# Fitting a nanobody to a DUF4262 protein

Let's begin with a tryptophan, the bulkiest of the side chains, sitting on a loop of our target. That target is a DUF4262 domain-containing protein from Sphingomonadaceae, and our sequence may cover just one domain of it.

Here is the target: MMHSDFENWLCDTVDTVGWAVLSVAPRTDSNDPEEWFSYSIGLTKTFGWPEFICFGLTTETRCHMINDAVEECRRKERAPEAGFRLSEVLNGYDTLLAEGSSIPDSYFGSAEWFARQSNIELPIKRLQLLWPDADGYFPDDNRCAEGVRLEQTPLEKA

And here is the starting binder, a nanobody of 120 residues: QVQLVESGGGLVQPGGSLRLSCAASGFDFSDYGFSWVRQAPGEGFEWVSSINPRGDRHDGDSAKGRFTTSRDDAKNTLYLQMSNLQPEDTGVYYCATYKEDGNVLTANSWGQGTQVTVSS

Numbering runs sequentially along each chain and follows no antibody scheme. Every structure and binding effect we discuss is computed, and however plausible, none has been measured.

All mutations are in the binder, and each trial is built on the running best and compared with it. At first that is the starting design, which the modelling cannot place reliably on the target.

## Trial 1: G102V+T106D

Our first pair, G102V+T106D, is predicted to be damaging. Both mutations lie in CDR3, where a flexible glycine becomes a branched valine and a threonine becomes an acid. With no dependable pose before or after, contacts cannot tell us why, and we keep the starting design.

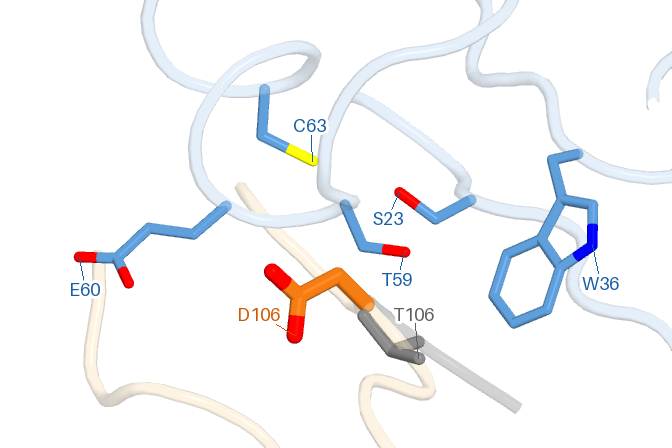
T106D beside target S23, W36, T59, E60 and C63, with the old side chain gray, the new one orange and the target's residues blue. Each close-up shows one of several predicted models, with close polar atoms joined by dashes; only those that persist from model to model count as bonds in the text.

## Trial 2: G102N+L105K

G102N+L105K is also predicted to be damaging, so it is dropped. CDR3 gains an amide and trades a hydrophobic leucine for a charged lysine. The binder's placement remains uncertain, and we cannot say which mutation is responsible.

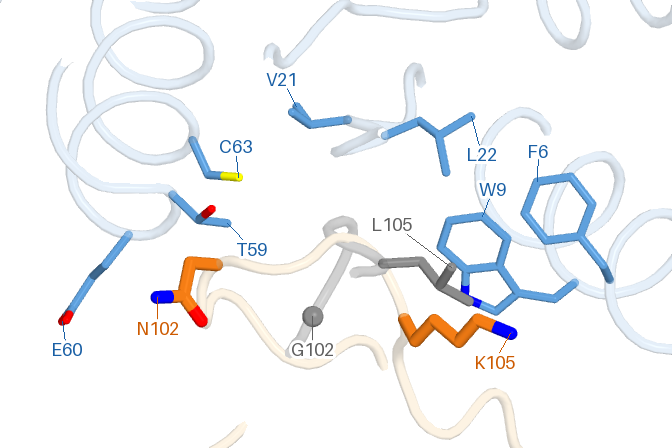
L105K+G102N with target F6, W9, V21, L22, T59, E60 and C63.

## Trial 3: G102P+S109K

For G102P+S109K, the predicted effect is damaging. Proline restricts the CDR3 backbone, and lysine adds a positive charge near the loop's end. Again there is no trustworthy interface to inspect, and the starting design stays.

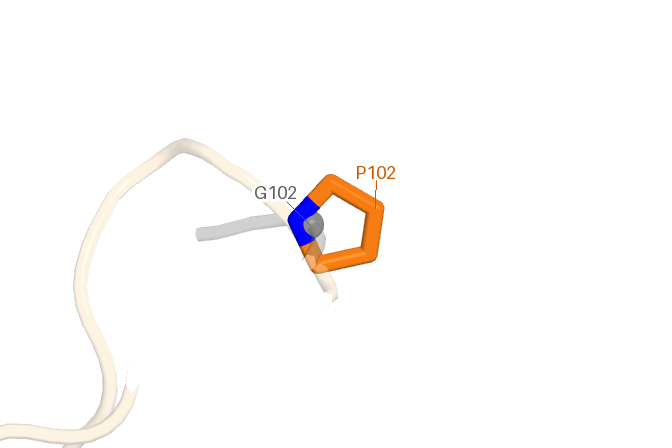
G102P, with no target residue close enough to be drawn.

## Trial 4: T106Y

On its own, T106Y is predicted to be tolerated, leaving things about level. An aromatic ring at this CDR3 position does not settle the binder into a pose, and we do not carry it forward.

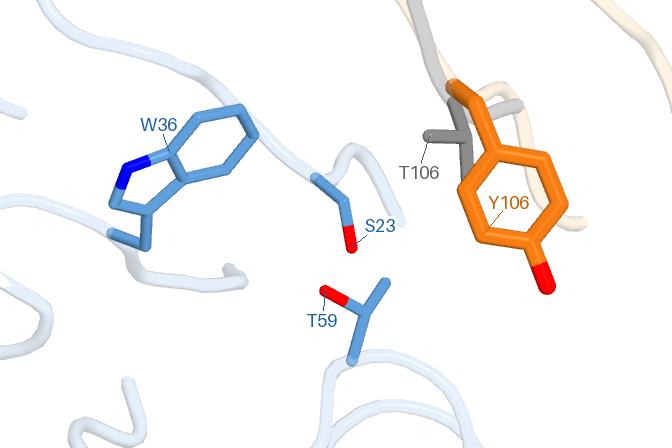
T106Y with target S23, W36 and T59.

## Trial 5: R57F+N108L

R57F+N108L is predicted to be advantageous and becomes the running best. Now we have a pose we can read. In CDR3, L108 rests against target W36, our loop tryptophan, while F57 in CDR2 makes no consistent contact with the target.

Leucine plausibly suits the broad face of an indole ring better than a polar asparagine does. Still, the mutations arrive together, so neither can claim the credit.

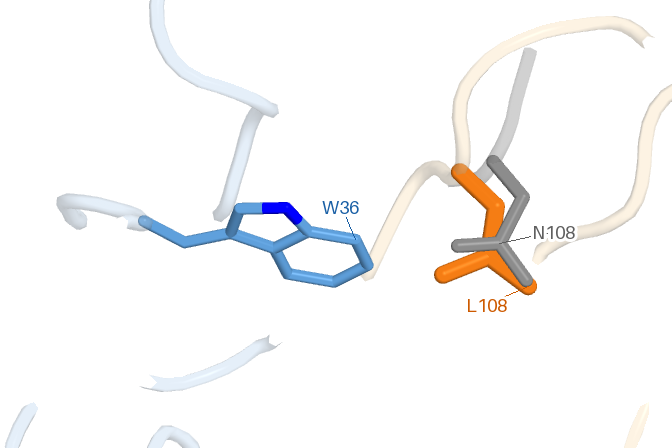
N108L with target W36.

## Trial 6: V104Y+T106N

The prediction for V104Y+T106N is severely damaging, and we discard the pair. Beforehand, binder V104 leans on target C63, and binder T106 sits against target S23, W36 and T59. Afterwards, the reliable pose is gone.

Tyrosine may be too large for the valine's space, or asparagine may be a poor substitute for threonine's partly nonpolar surface. This trial cannot separate the two.

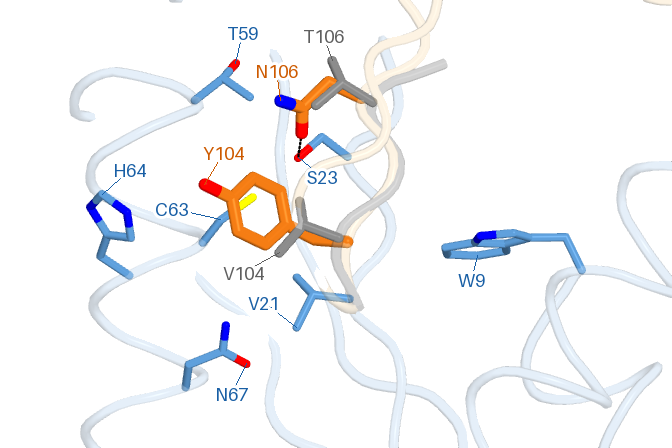
V104Y+T106N with target W9, V21, S23, T59, C63, H64 and N67.

## Trial 7: E100I+T106M

Next comes E100I+T106M, which is predicted to be advantageous and is carried forward. Binder position 100 in CDR3 meets target W9 both before and after, but now offers that ring a hydrocarbon in place of an acid. M106 keeps threonine's contact with target T59, leaves S23 and W36, and reaches E60.

The pose shifts, bringing framework F45 against target R27. Binder L108 loses its hold on target W36, and hydrogen bonds break between binder S50 and target D5 and between binder S109 and target N31. Better hydrophobic packing may outweigh these losses.

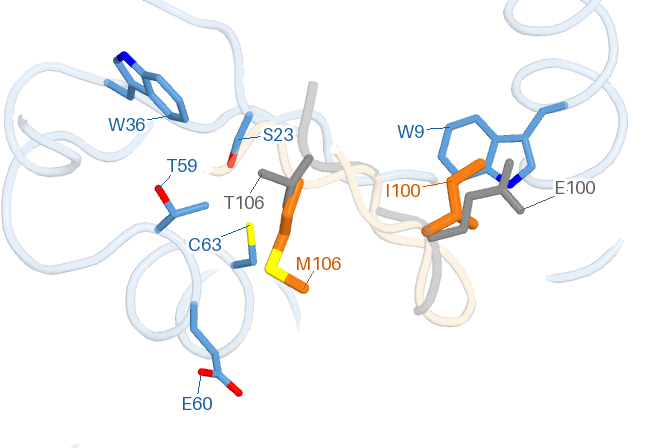
T106M+E100I with target W9, S23, W36, T59, E60 and C63.

## Trial 8: Y98W

The single mutation Y98W is predicted to be advantageous, so it joins the running best. Yet neither ring at this CDR3 position holds a steady contact with the target. Tryptophan might support the loop's own shape, but the contacts do not explain the gain.

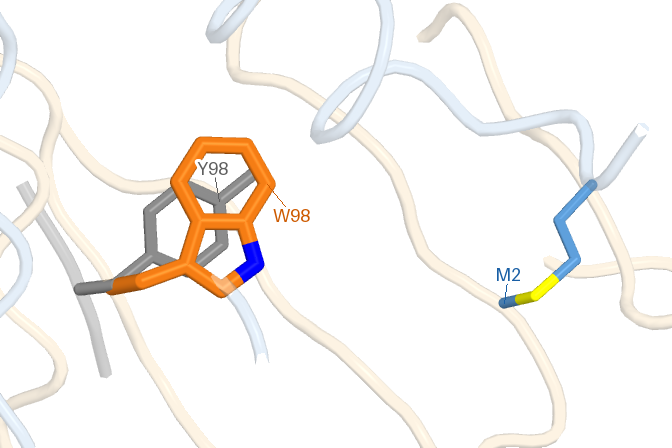
Y98W with target M2.

## Trial 9: L105Y+A107E

Together, L105Y+A107E are predicted to be advantageous, and we keep both. Look at how this stretch of CDR3 lies. Its backbone hydrogen-bonds to the backbone of target V21 and S23, as neighbouring strands do in a sheet. Y105 preserves that pairing and, like the leucine before it, nestles among target F6, W9 and L22, a natural setting for an aromatic ring.

E107 retains alanine's backbone bond to target S23, adds packing against V24 and A25, and hydrogen-bonds to the A25 backbone. Binder V104 loses touch with target V21. The longer reach along the strand could explain the gain, though tyrosine may contribute too.

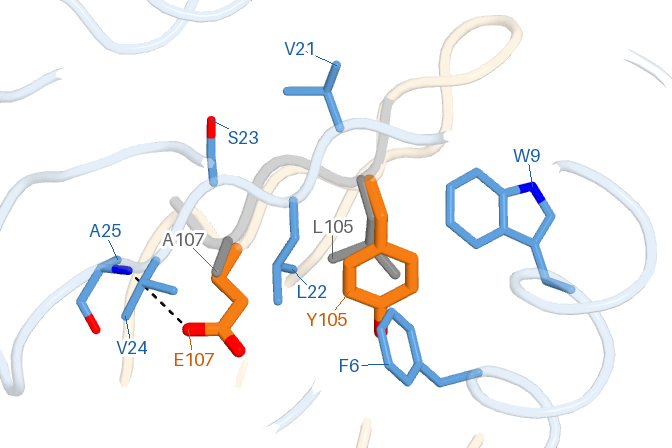
L105Y+A107E with target F6, W9, V21, L22, S23, V24 and A25.

## Trial 10: S109W

S109W is predicted to be advantageous, giving us a new running best. The serine only grazes target A25, whereas the tryptophan lies against target N31 and W36.

The framework is drawn in as well. Binder Y94 meets target R27, and binder W110 hydrogen-bonds to the backbone of target A25 and, through its own backbone, to N31. Here one mutation owns the gain, and the likely reason is that the large ring anchors the end of CDR3 against the target's loop.

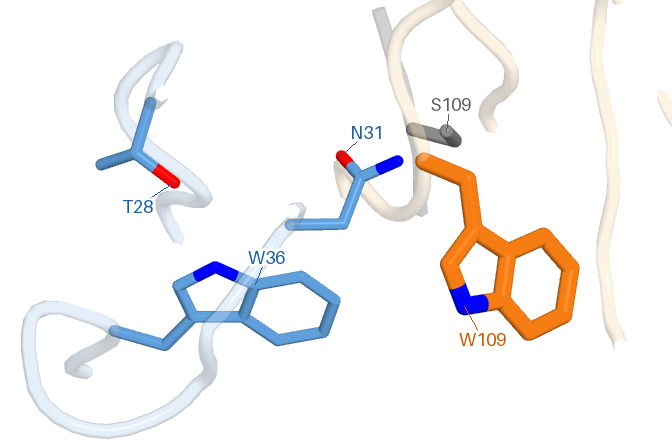
S109W with target T28, N31 and W36.

## Trial 11: H58S+L108F

With H58S+L108F, the predicted effect is advantageous, and both mutations stay. In CDR2, S58 keeps the histidine's hydrogen bond to target D5 while giving up its packing there. In CDR3, L108 has only been brushing target A25, N31 and W36, but F108 settles against W36 and T59. Binder V104 also regains target V21.

The phenyl ring seems to fill space that leucine leaves open, although we cannot separate its effect from the serine's.

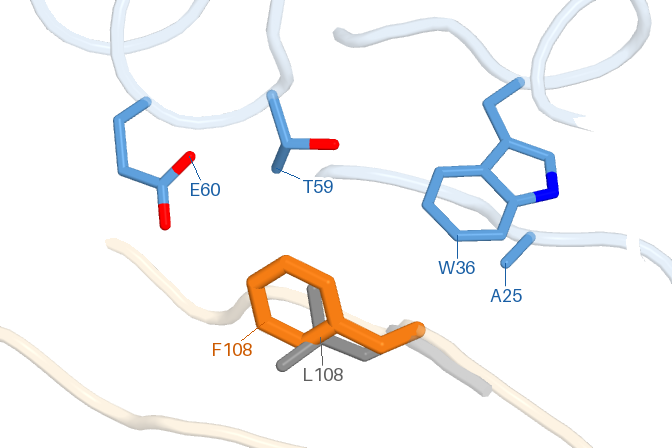
L108F with target A25, W36, T59 and E60.

## Trial 12: I100L+V104A

I100L+V104A is predicted to be highly damaging, and the running best stands. L100 still meets target W9. A104 keeps the valine's contact with target C63 but no longer reaches V21, and binder M106 now touches C63 too.

Farther away, binder Y94, F108 and W109 lose target R27, W36 and N31, respectively. Modest changes in side-chain shape apparently unsettle the far end of the interface.

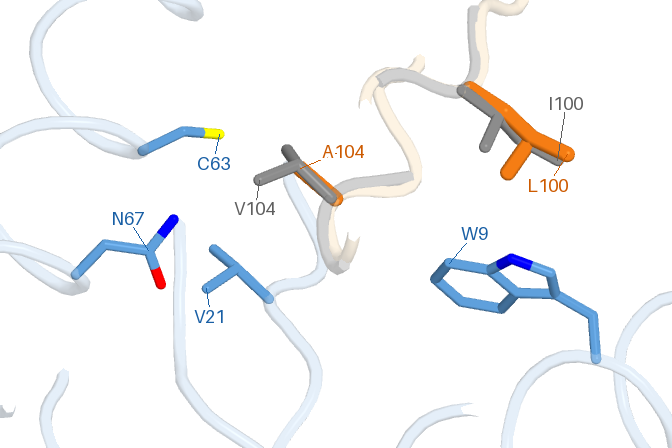
V104A+I100L with target W9, V21, C63 and N67.

## Trial 13: S58T+G102Y

We turn to S58T+G102Y, which is predicted to be strongly damaging and is set aside. T58 touches target D5 but loses the serine's hydrogen bond. Where G102 merely skims target W9, Y102 lies against V17, and framework W47 picks up target M1.

Once again binder Y94, F108 and W109 let go of target R27, W36 and N31. The missing hydrogen bond could matter, as could the loss of glycine's backbone freedom. Notice that new contacts need not mean a better design.

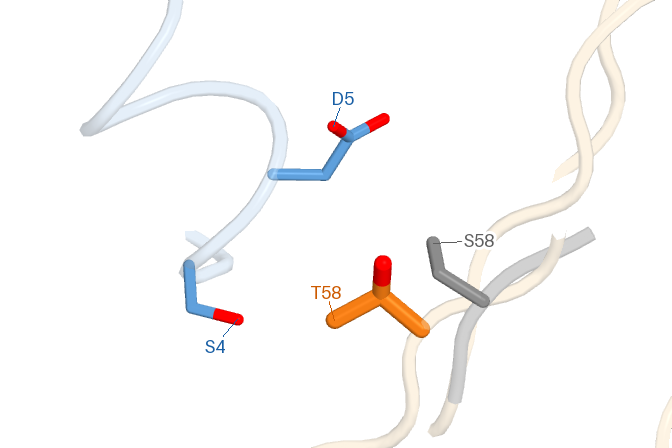
S58T with target S4 and D5.

## Trial 14: Y105H+W109S

Y105H+W109S is predicted to be severely damaging, so neither mutation is kept. H105 preserves the tyrosine's packing with target F6, W9 and L22 and its backbone pairing. S109 gives up target N31 and W36 for glancing contact with A25 and T28. Binder F108 slips off target W36, and binder W110 loses its backbone bond to target N31.

This undoes much of what S109W brings, which points to the missing tryptophan. A more polar histidine in a hydrophobic patch may add to the cost.

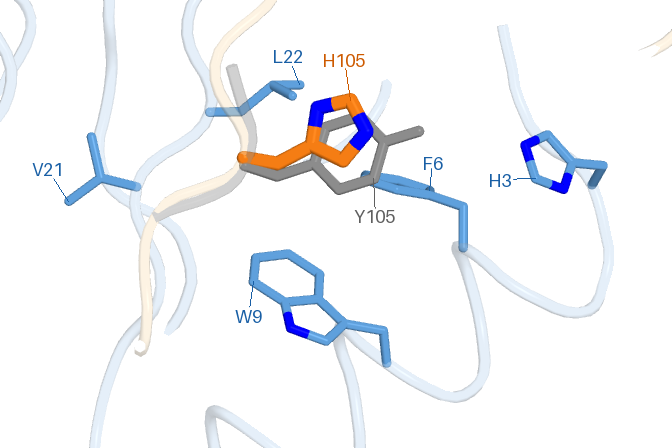
Y105H with target H3, F6, W9, V21 and L22.

## Trial 15: V104I+M106A

For V104I+M106A, the prediction is heavily damaging, and the running best is unchanged. The pose shifts, and CDR3 appears to slide by one residue. A106 leaves methionine's place by target S23 and T59 and takes on Y105's role, meeting target F6 and W9 and pairing with the V21 and S23 backbone.

Y105 moves to target V21 and C63, formerly the partners of binder V104. I104 instead meets target T13, V17, W19 and N67 and bonds to the V21 backbone. Binder W98 gains target F6, but binder N103 loses target V17 and W19, and binder Y94 loses target R27. These side chains may help set how the strands align.

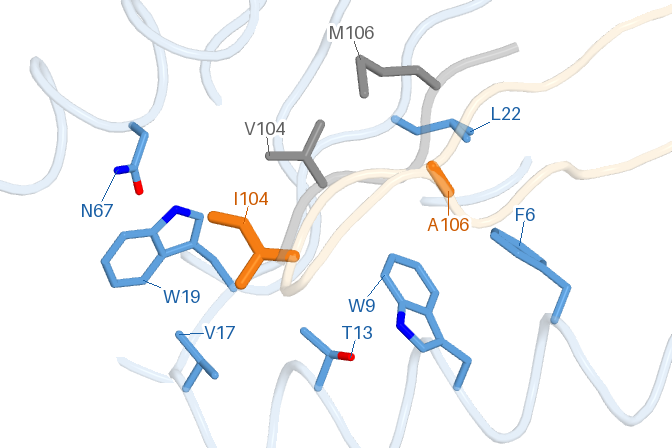
V104I+M106A with target F6, W9, T13, V17, W19, L22 and N67.

## Trial 16: I100V+F108D

I100V+F108D is predicted to be very damaging and is not adopted. V100 still touches target W9. D108 stays by target W36 but loses the phenylalanine's contact with T59. Binder Y94, V104 and E107 lose target R27, V21 and V24, respectively.

A small acid is probably a poor partner for an indole face, especially with target E60 nearby. The shorter valine may share the blame.

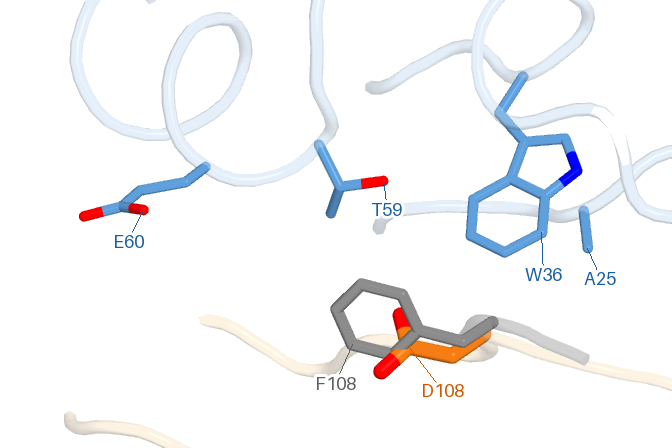
F108D with target A25, W36, T59 and E60.

## The design we take away

The overall best is the design from trial 11, carrying R57F+H58S+Y98W+E100I+L105Y+T106M+A107E+N108F+S109W. It is predicted to bind far better than the start, and its interface is modelled with confidence.

Here is its sequence: QVQLVESGGGLVQPGGSLRLSCAASGFDFSDYGFSWVRQAPGEGFEWVSSINPRGDFSDGDSAKGRFTTSRDDAKNTLYLQMSNLQPEDTGVYYCATWKIDGNVYMEFWWGQGTQVTVSS

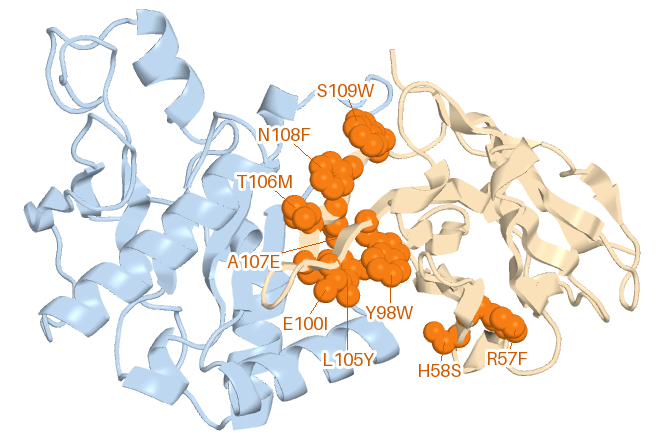
The whole final complex, with the target pale blue, the binder pale orange and the side chains that differ from the start as orange spheres.

## What this target wants

The predictions favor a CDR3 that pairs its backbone with the target strand at V21 and S23. Along the binder, they favor N103 hydrogen-bonding to target N67 and the W19 backbone, a compact valine at 104 against target V21 and C63, and tyrosine at 105 among target F6, W9 and L22. A long, nonpolar methionine at 106 meets target S23 and T59, and glutamate at 107 reaches target A25.

Around target W36, the predictions favor aromatic rings at binder positions 108 and 109, with the clearest evidence for W109. They also favor isoleucine at 100 against target W9, a hydrogen-bonding serine at 58 for target D5 and, for unclear reasons, tryptophan at 98. Framework V37, F45, W47, Y94 and W110 complete the interface, largely around target M1, H3, D5 and R27.

What should we avoid? The predictions disfavor replacing binder G102, resizing V104, changing the shape of I100, shrinking M106, and putting small polar or charged residues at 108 or 109. These warnings come mostly from paired mutations, so each is less certain for any one position alone.